# Shaping a minibinder against an archaeal ArsR-type protein

A proline marks the site, sitting in a loop that joins two β-strands of the target, an archaeal HTH arsR-type domain-containing protein. Those strands and the neighbouring helices formed the surface offered to an 84-residue minibinder. All structures and binding effects here were computed, not measured, and may be mistaken.

Target sequence: MKHKINISQLKKYDINQKIITALADSESRSILFSIIRKGKTATDLSESLKIPLSSVYKKLSDLEDLALILVEKYMISEKGRRFKTYRSRITKAEIIIKKLEPTLRLYGK

Starting binder: DEKLLKEVKITPEKFKSREDYIKFALENVKSFLEVSPGANVRVTKSKDDDGDILIVTLEAADPDGPPDKDAAAKAKAALKKLAQ

The predicted pose of the binder on its target:
């Protein structure tokens, strides 16, 4: 039987590279760590981090697809509009450099 | 308390030489070390039988804790020294 990488293995490999890219992105990193202790809305993050709201929504979508964050609460405004709060699934990240070869470890509760 | 959720290598197998891998890997590490609102950086050094180990920890900033304003610079210096 010839070796063939199945779709599940390809998705896992692709996700790993995307996680590295997200942590290397300053805005994504700020969002991710800012919602460890307390959940926040996209508007809260935009205002506190000085990141354009459209960029915040895109980063949140990407981080959610990577399973690095989750929707904590669904909220309804006075006018009936729905909003979400987001919370990080991780509590810390370690980069371990041994023989100049880095490994990323993500921790959670 | 804290559990390891995921381990990811910044992979070397796509590079033609060790020098190219090291350049790519260190650039990624330097990007992680950039000061980011809401994140603290902490550096730990140790050794094992295979040589020096540098551990860089990213965690939520402690609003009540002492600020480590030079943590990113300290981590970059440690990385540069390790690469020599």
């Amino acid at each position: 039987m010839k070796h063939k990488i199945n779709i599940s293995q390809l998705k896992k490999y692709d996700i790993n590279q995307k996680i590295i890219t997200a942590l290397a992105d300053s805005e994504s990193r700020s969002i991710l760590f800012s919602i460890i202790r307390k959940g926040k809305t996209a508007t809260d993050l935009s205002e506190s981090l000085k990141i354009p709201l459209s960029s915040v929504y895109k980063k949140l979508s990407d981080l959610e697809d990577l399973a690095l964050i989750l929707v904590e609460k669904y909220m309804i405004s006075e006018k009936g509009r729905r909003f979400k709060t987001y919370r990080s699934r991780i509590t810390k990240a370690e980069i371990i450099i041994k023989k100049l070869e880095p490994t990323l470890r993500l921790y959670g509760k | 308390d804290e559990k390891l959720l995921k381990e990811v290598k910044i992979t070397p197998e796509k590079f033609k030489s060790r020098e190219d891998y090291i350049k790519f890997a260190l650039e990624n590490v330097k990007s992680f070390l950039e000061v980011s609102p809401g994140a603290n950086v902490r550096v730990t050094k140790s050794k094992d039988d295979d040589g020096d180990i540098l551990i860089v920890t990213l965690e939520a900033a402690d609003p009540d804790g002492p600020p480590d304003k030079d943590a990113a610079a300290k981590a970059k210096a440690a990385l540069k020294k390790l690469a020599q």

The binder's first and third strands paired with the target's strands, while its first helix reached from the proline, P102, to target R29. Each variant was made from the working design, the best so far, and compared with it. Swaps always name binder residues.

## 1. L5M, F32G and A83S

Binder L5, in the first strand, lay against target Y107 and G108. F32, in the first helix, covered target L23, A24 and I95, while A83, in the second, grazed target L100. The variant ranked lower.

M5 kept its contacts and added target R89 and I90, but G32 left the hydrophobic patch and S83 made no steady contact. Losing the ring was the likeliest cost, though it was not tested alone.

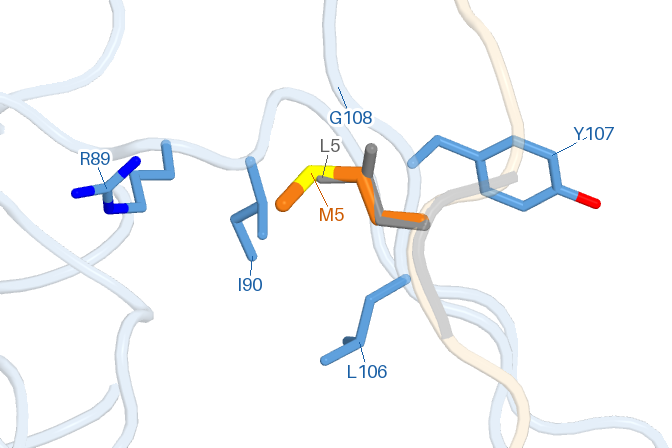
L5M beside target R89, I90 and L106–G108, with the old side chain gray, the new one orange and target residues blue. Here and below, any dashes link polar atoms that lie close in one sampled model; only those that persist from model to model count as bonds in the text.

## 2. K3E

Binder K3 formed a backbone hydrogen bond with target G108. With its charge reversed, predicted binding was essentially unchanged, and the working design stayed. E3 made the same bond, suggesting that the main chain mattered more than the charge.

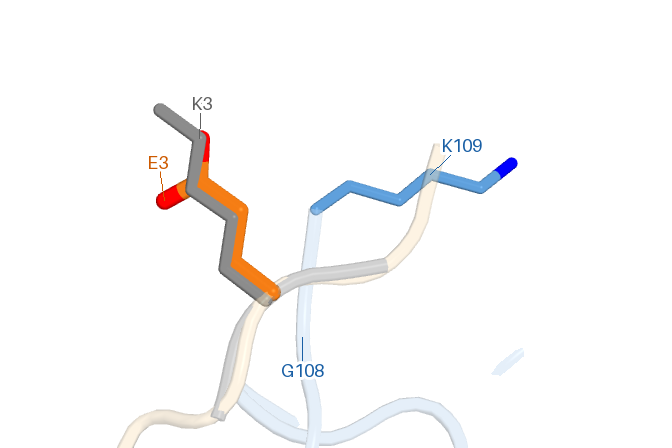
K3E near target G108 and K109.

## 3. V8G, R18E and L82F

Binder strand residue V8 rested on target N16 and I20. In the helices, R18 bonded to the target's K99 backbone and formed a salt bridge with its E101, while L82 touched target I97 and L100. The modelled interface deteriorated.

G8 retained only its backbone pairing with target L104, E18 lost the salt bridge, and F82 found no stable partner. Any of these losses could have contributed.

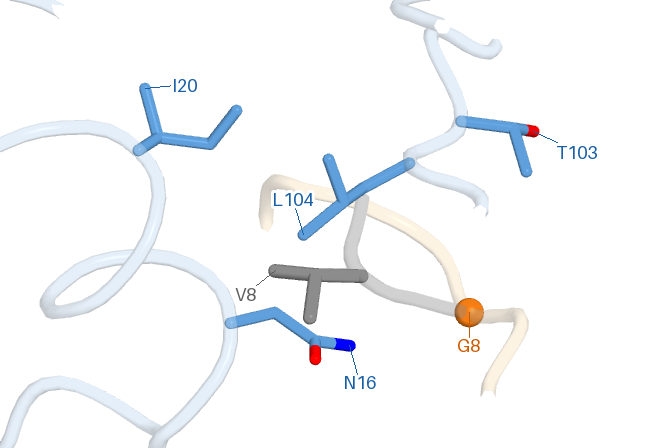
V8G with target N16, I20, T103 and L104.

## 4. L5I

This swap moved the branch point of binder L5, which touched target Y107 and G108. The variant ranked about level and was not adopted. I5 preserved the backbone bond to target L106 and leaned on L106 and Y107, so either hydrophobic shape apparently served.

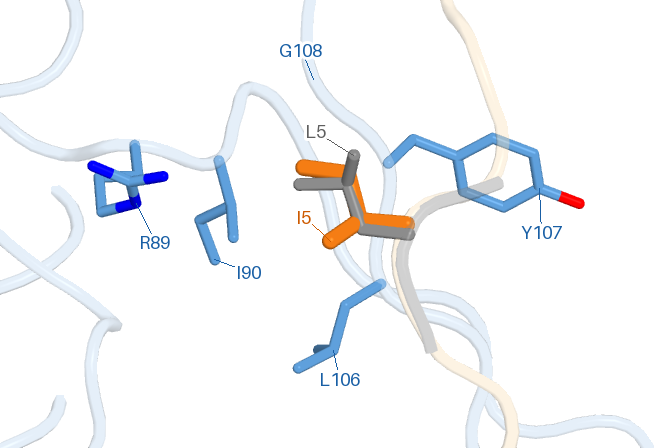
L5I among target R89, I90 and L106–G108.

## 5. A25E, L58F and P63A

Binder helix residue A25 touched target P102, third-strand L58 met target F33 and I95, and loop residue P63 brushed target R37. The variant was predicted to bind worse.

E25 still met the proline, now placing a charge beside its nonpolar ring, and A63 lost touch. F58 added packing on target A93, but binder V56 lost its packing on target I95. Crowding or the poorly placed charge may have been responsible.

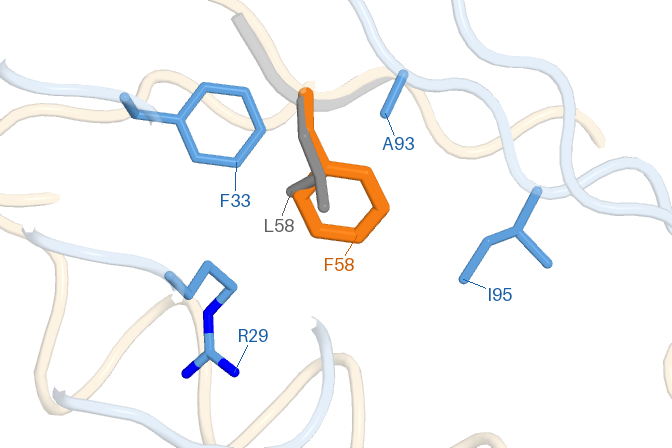
L58F with target R29, F33, A93 and I95.

## 6. K3M, L5E and V8E

Binder K3, L5 and V8 paired through their backbones with target G108, L106 and L104, and the two hydrophobic side chains also packed against the target. Predicted binding was reduced.

M3 touched target R105 instead, neither glutamate held a steady contact, and binder E2 lost target T91 and K92. Charging two hydrophobic positions probably loosened the first strand.

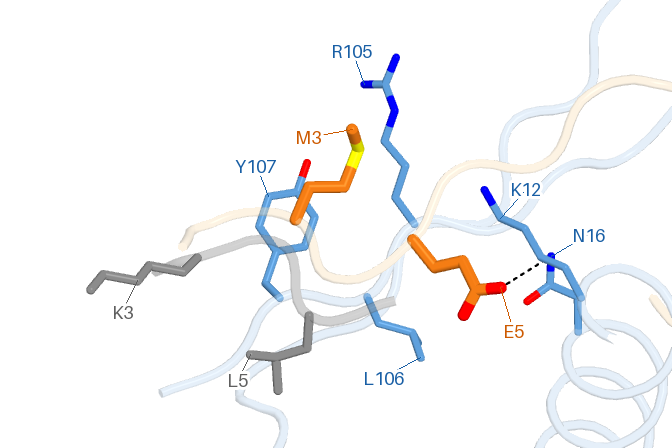
L5E and K3M near target K12, N16 and R105–Y107, with the old binder overlaid on the new pose.

## 7. L5N, F32E and E59Q

Binder L5 lay on target Y107 and G108, F32 covered target L23, A24 and I95, and third-strand E59 skimmed target F33, T91 and K92. This variant ranked far lower.

N5 lost steady contact, and binder E2 again released its partners. E32 bonded through its backbone to target R29 but kept only A24 of the patch, while Q59 settled against target K92. Polar replacements at two hydrophobic contacts plausibly explained the fall.

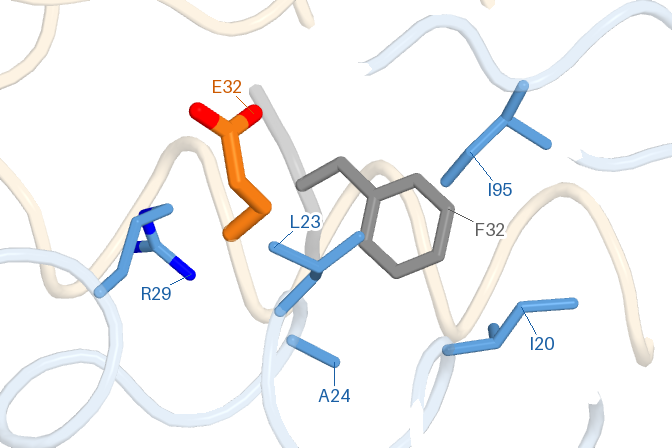
F32E facing target I20, L23, A24, R29 and I95.

## 8. E7Y, E34P and S36R

Binder E7, in the first strand, touched target T103 and formed a salt bridge with target R105. Near the first helix's end, the E34 backbone and S36 hydrogen-bonded to target R29. The variant was predicted to bind worse.

Y7 preserved the packing without the salt bridge, and both bonds to R29 disappeared. Proline can also distort a helix, so several causes were possible.

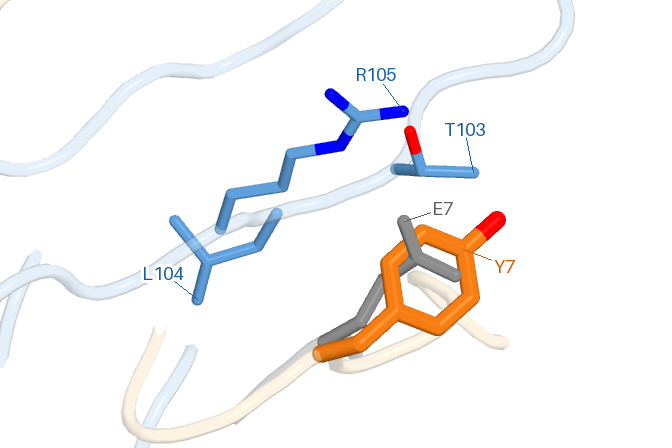
E7Y alongside target T103, L104 and R105.

## 9. L79V

Binder L79, in the second helix, only grazed target I97. Shortening it left predicted binding about the same, and the working design stood. V79 made equally faint contact, as befitted a peripheral position.

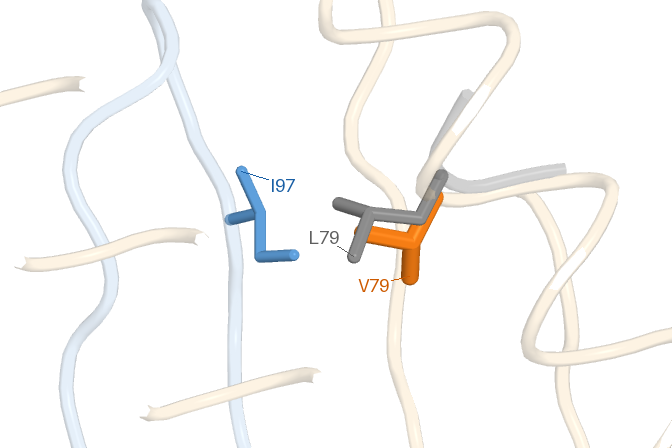
L79V near target I97.

## 10. A60I

Binder A60, in the third strand, touched target I36 and R37 and hydrogen-bonded to R37 through its backbone. The modelled interface improved, and this variant became the working design.

I60 packed on the same pair without that bond. Its larger, β-branched side chain probably suited both the strand and the nonpolar surface of I36 and the arginine's stem. The pose also shifted: binder E13 and K14 reached target Y13 and Q17, while binder S31 lost its packing on target A24 and its backbone bond to R29. The gain therefore need not have been purely local.

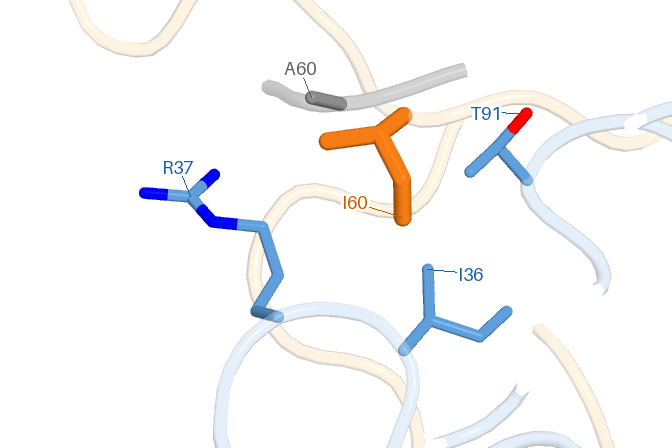
A60I with target I36, R37 and T91, with the old binder overlaid on the new pose.

## 11. K3Y, E7L and R18F

Binder K3 bonded to the target's G108 backbone, E7 paired with target R105, and R18 now merely brushed target I97. Predicted binding was greatly reduced.

F18 packed on I97, but Y3 lost the backbone bond and L7 kept only target T103. Added hydrophobic surface apparently could not replace the first strand's polar links.

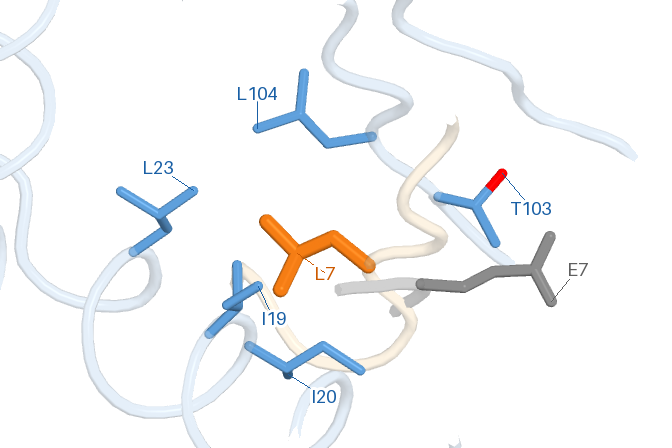
E7L with target I19, I20, L23, T103 and L104, with the old binder overlaid on the new pose.

## 12. Y21S, F24L and E27L

Along the binder's first helix, Y21 lay on target I97 and P102, F24 touched target L23 and A24, and E27 formed a salt bridge with target R29. The variant ranked lower.

S21 no longer reached I97, L24 lost L23, and L27 could not pair with the arginine. Each swap thinned the helix's contacts, leaving their shares uncertain.

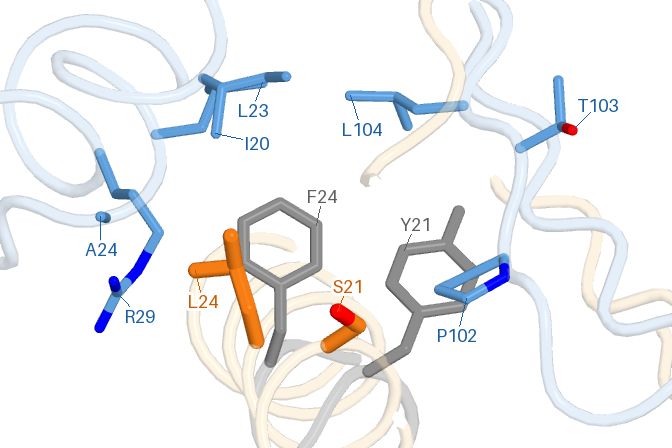
F24L and Y21S with target I20, L23, A24, R29 and P102–L104.

## 13. E2Q, K6E and Y21L

Binder loop residue E2 hydrogen-bonded to target T91 and formed a salt bridge with target K92. First-strand K6 rested on target I19 and L106, and Y21 on target I97 and P102. The variant was predicted to bind better, and all three swaps entered the working design.

E6 preserved its packing and gained a salt bridge with target K12. Q2 kept its contacts except the salt bridge, and L21, unlike serine, still spanned both partners. The new charge pair was a plausible benefit, but no swap was isolated.

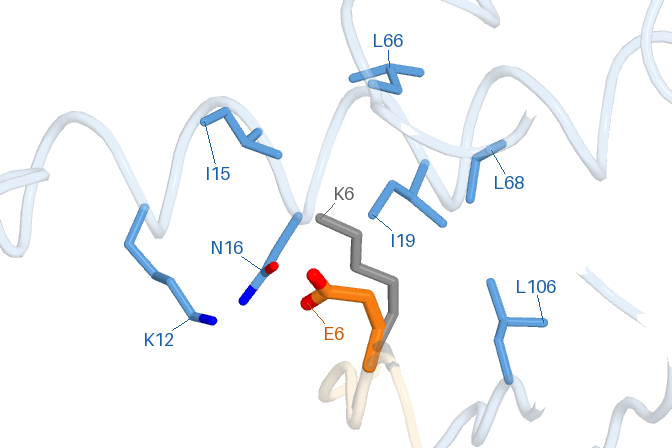
K6E among target K12, I15, N16, I19, L66, L68 and L106.

## 14. D1G, E6I and F24Y

The binder's terminal D1 grazed target G108, E6 paired with target K12, and F24 covered target L23, A24 and I95. The variant ranked far lower.

No reliable binding arrangement emerged, so contacts could not explain the result. Removing the salt bridge and bringing a hydroxyl to a hydrophobic patch were only candidate causes.

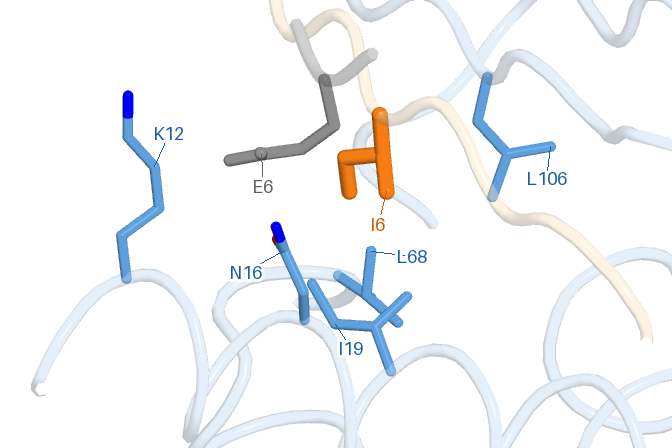
E6I with target K12, N16, I19, L68 and L106.

## 15. I60L

Binder I60 packed on target I36 and R37 and by now also paired with the target's T91 backbone. With leucine, the modelled interface deteriorated.

L60 kept the packing but lost the backbone bond, and binder P63 lost target I36 and K109. Since isoleucine outranked both alanine and its own isomer, β-branching probably mattered beyond bulk alone.

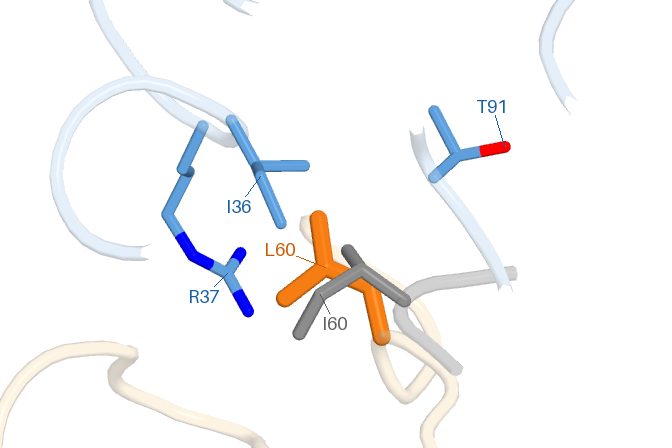
I60L beside target I36, R37 and T91.

## 16. K3Q, E7Q and E27F

Binder K3 bonded to the target's G108 backbone, while E7 and E27 formed salt bridges with target R105 and R29, respectively. The variant was predicted to bind much worse.

Q3 kept its bond, Q7 offered R105 only a neutral hydrogen bond, and F27 scarcely met R29. Binder E6 also lost its salt bridge to target K12. Weaker charge pairing was the likely explanation.

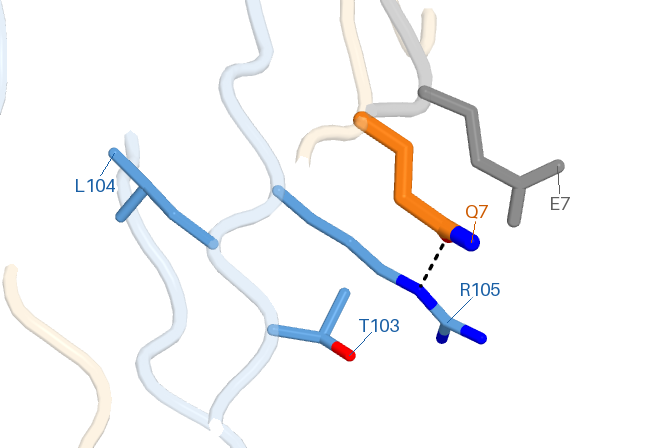
E7Q next to target T103, L104 and R105.

## 17. V35E

Binder V35, at the end of the first helix, touched target F33 and S34. Predicted binding was about unchanged, so valine stayed. E35 kept both contacts and reached target S30, while binder E27 lost its backbone bond to target R29. This position apparently had room for a charge.

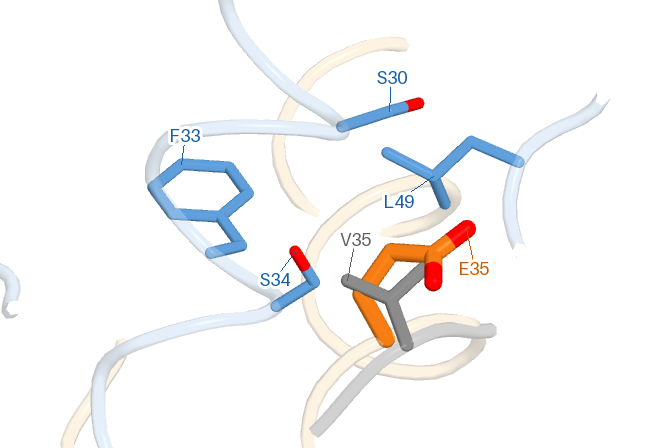
V35E with target S30, F33, S34 and L49.

## 18. I10L

Binder loop residue I10 bonded to the target's P102 backbone and packed along P102–L104. The variant ranked about the same and was not kept. L10 preserved these contacts and added target I20, but binder K9 and N28 lost target E101 and I95. The changes may have offset one another.

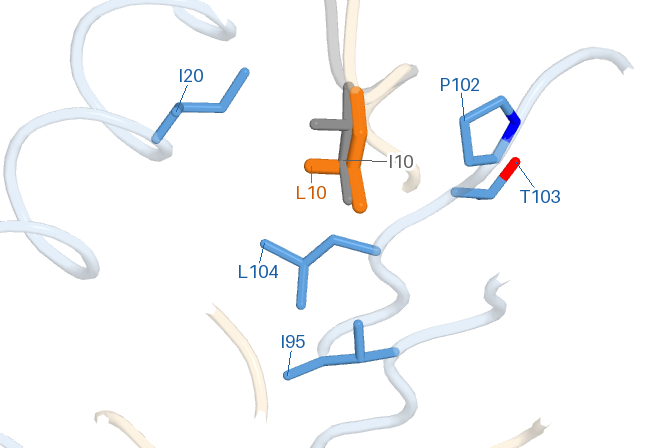
I10L among target I20, I95 and P102–L104.

## What the predictions favor

The best design was variant 13, carrying E2Q, K6E, Y21L and A60I. It ranked far higher than the start, and its interface was modelled with confidence.

Final binder: DQKLLEEVKITPEKFKSREDLIKFALENVKSFLEVSPGANVRVTKSKDDDGDILIVTLEIADPDGPPDKDAAAKAKAALKKLAQ

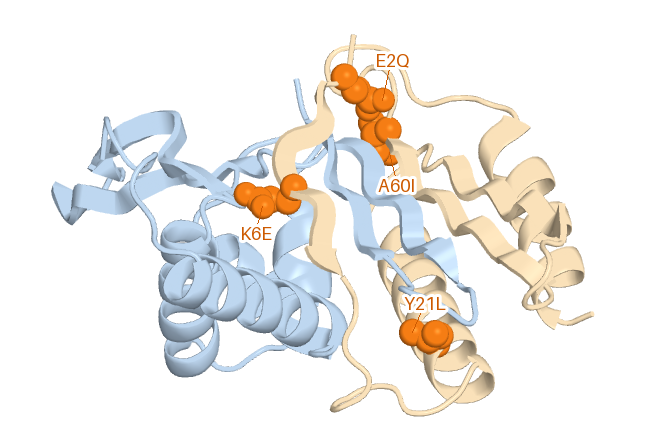
The final complex, with the target pale blue, the binder pale orange and the side chains changed from the start as orange spheres.

The predictions favored a binder that paired with both target strands, using binder positions 3–10 along target P102–G108 and 54–60 along target T91–I97. The clearest side-chain preference was isoleucine at binder 60, against target I36 and R37. Binder 5 and 10 accepted leucine or isoleucine, and 35 tolerated glutamate.

Less certainly, since the evidence came from combined swaps, they favored hydrophobic residues at binder 8 near target I20, at 21 over target I97 and P102, and at 24 on target L23, A24 and I95. Phenylalanine remained at binder 32, finally meeting target F33. Glutamates at binder 6, 7 and 27 suited target K12, R105 and R29.

The changes to avoid, on these predictions, were polar residues or glycine at binder 5, 8 and 32, removal of those three glutamates, and leucine at 60.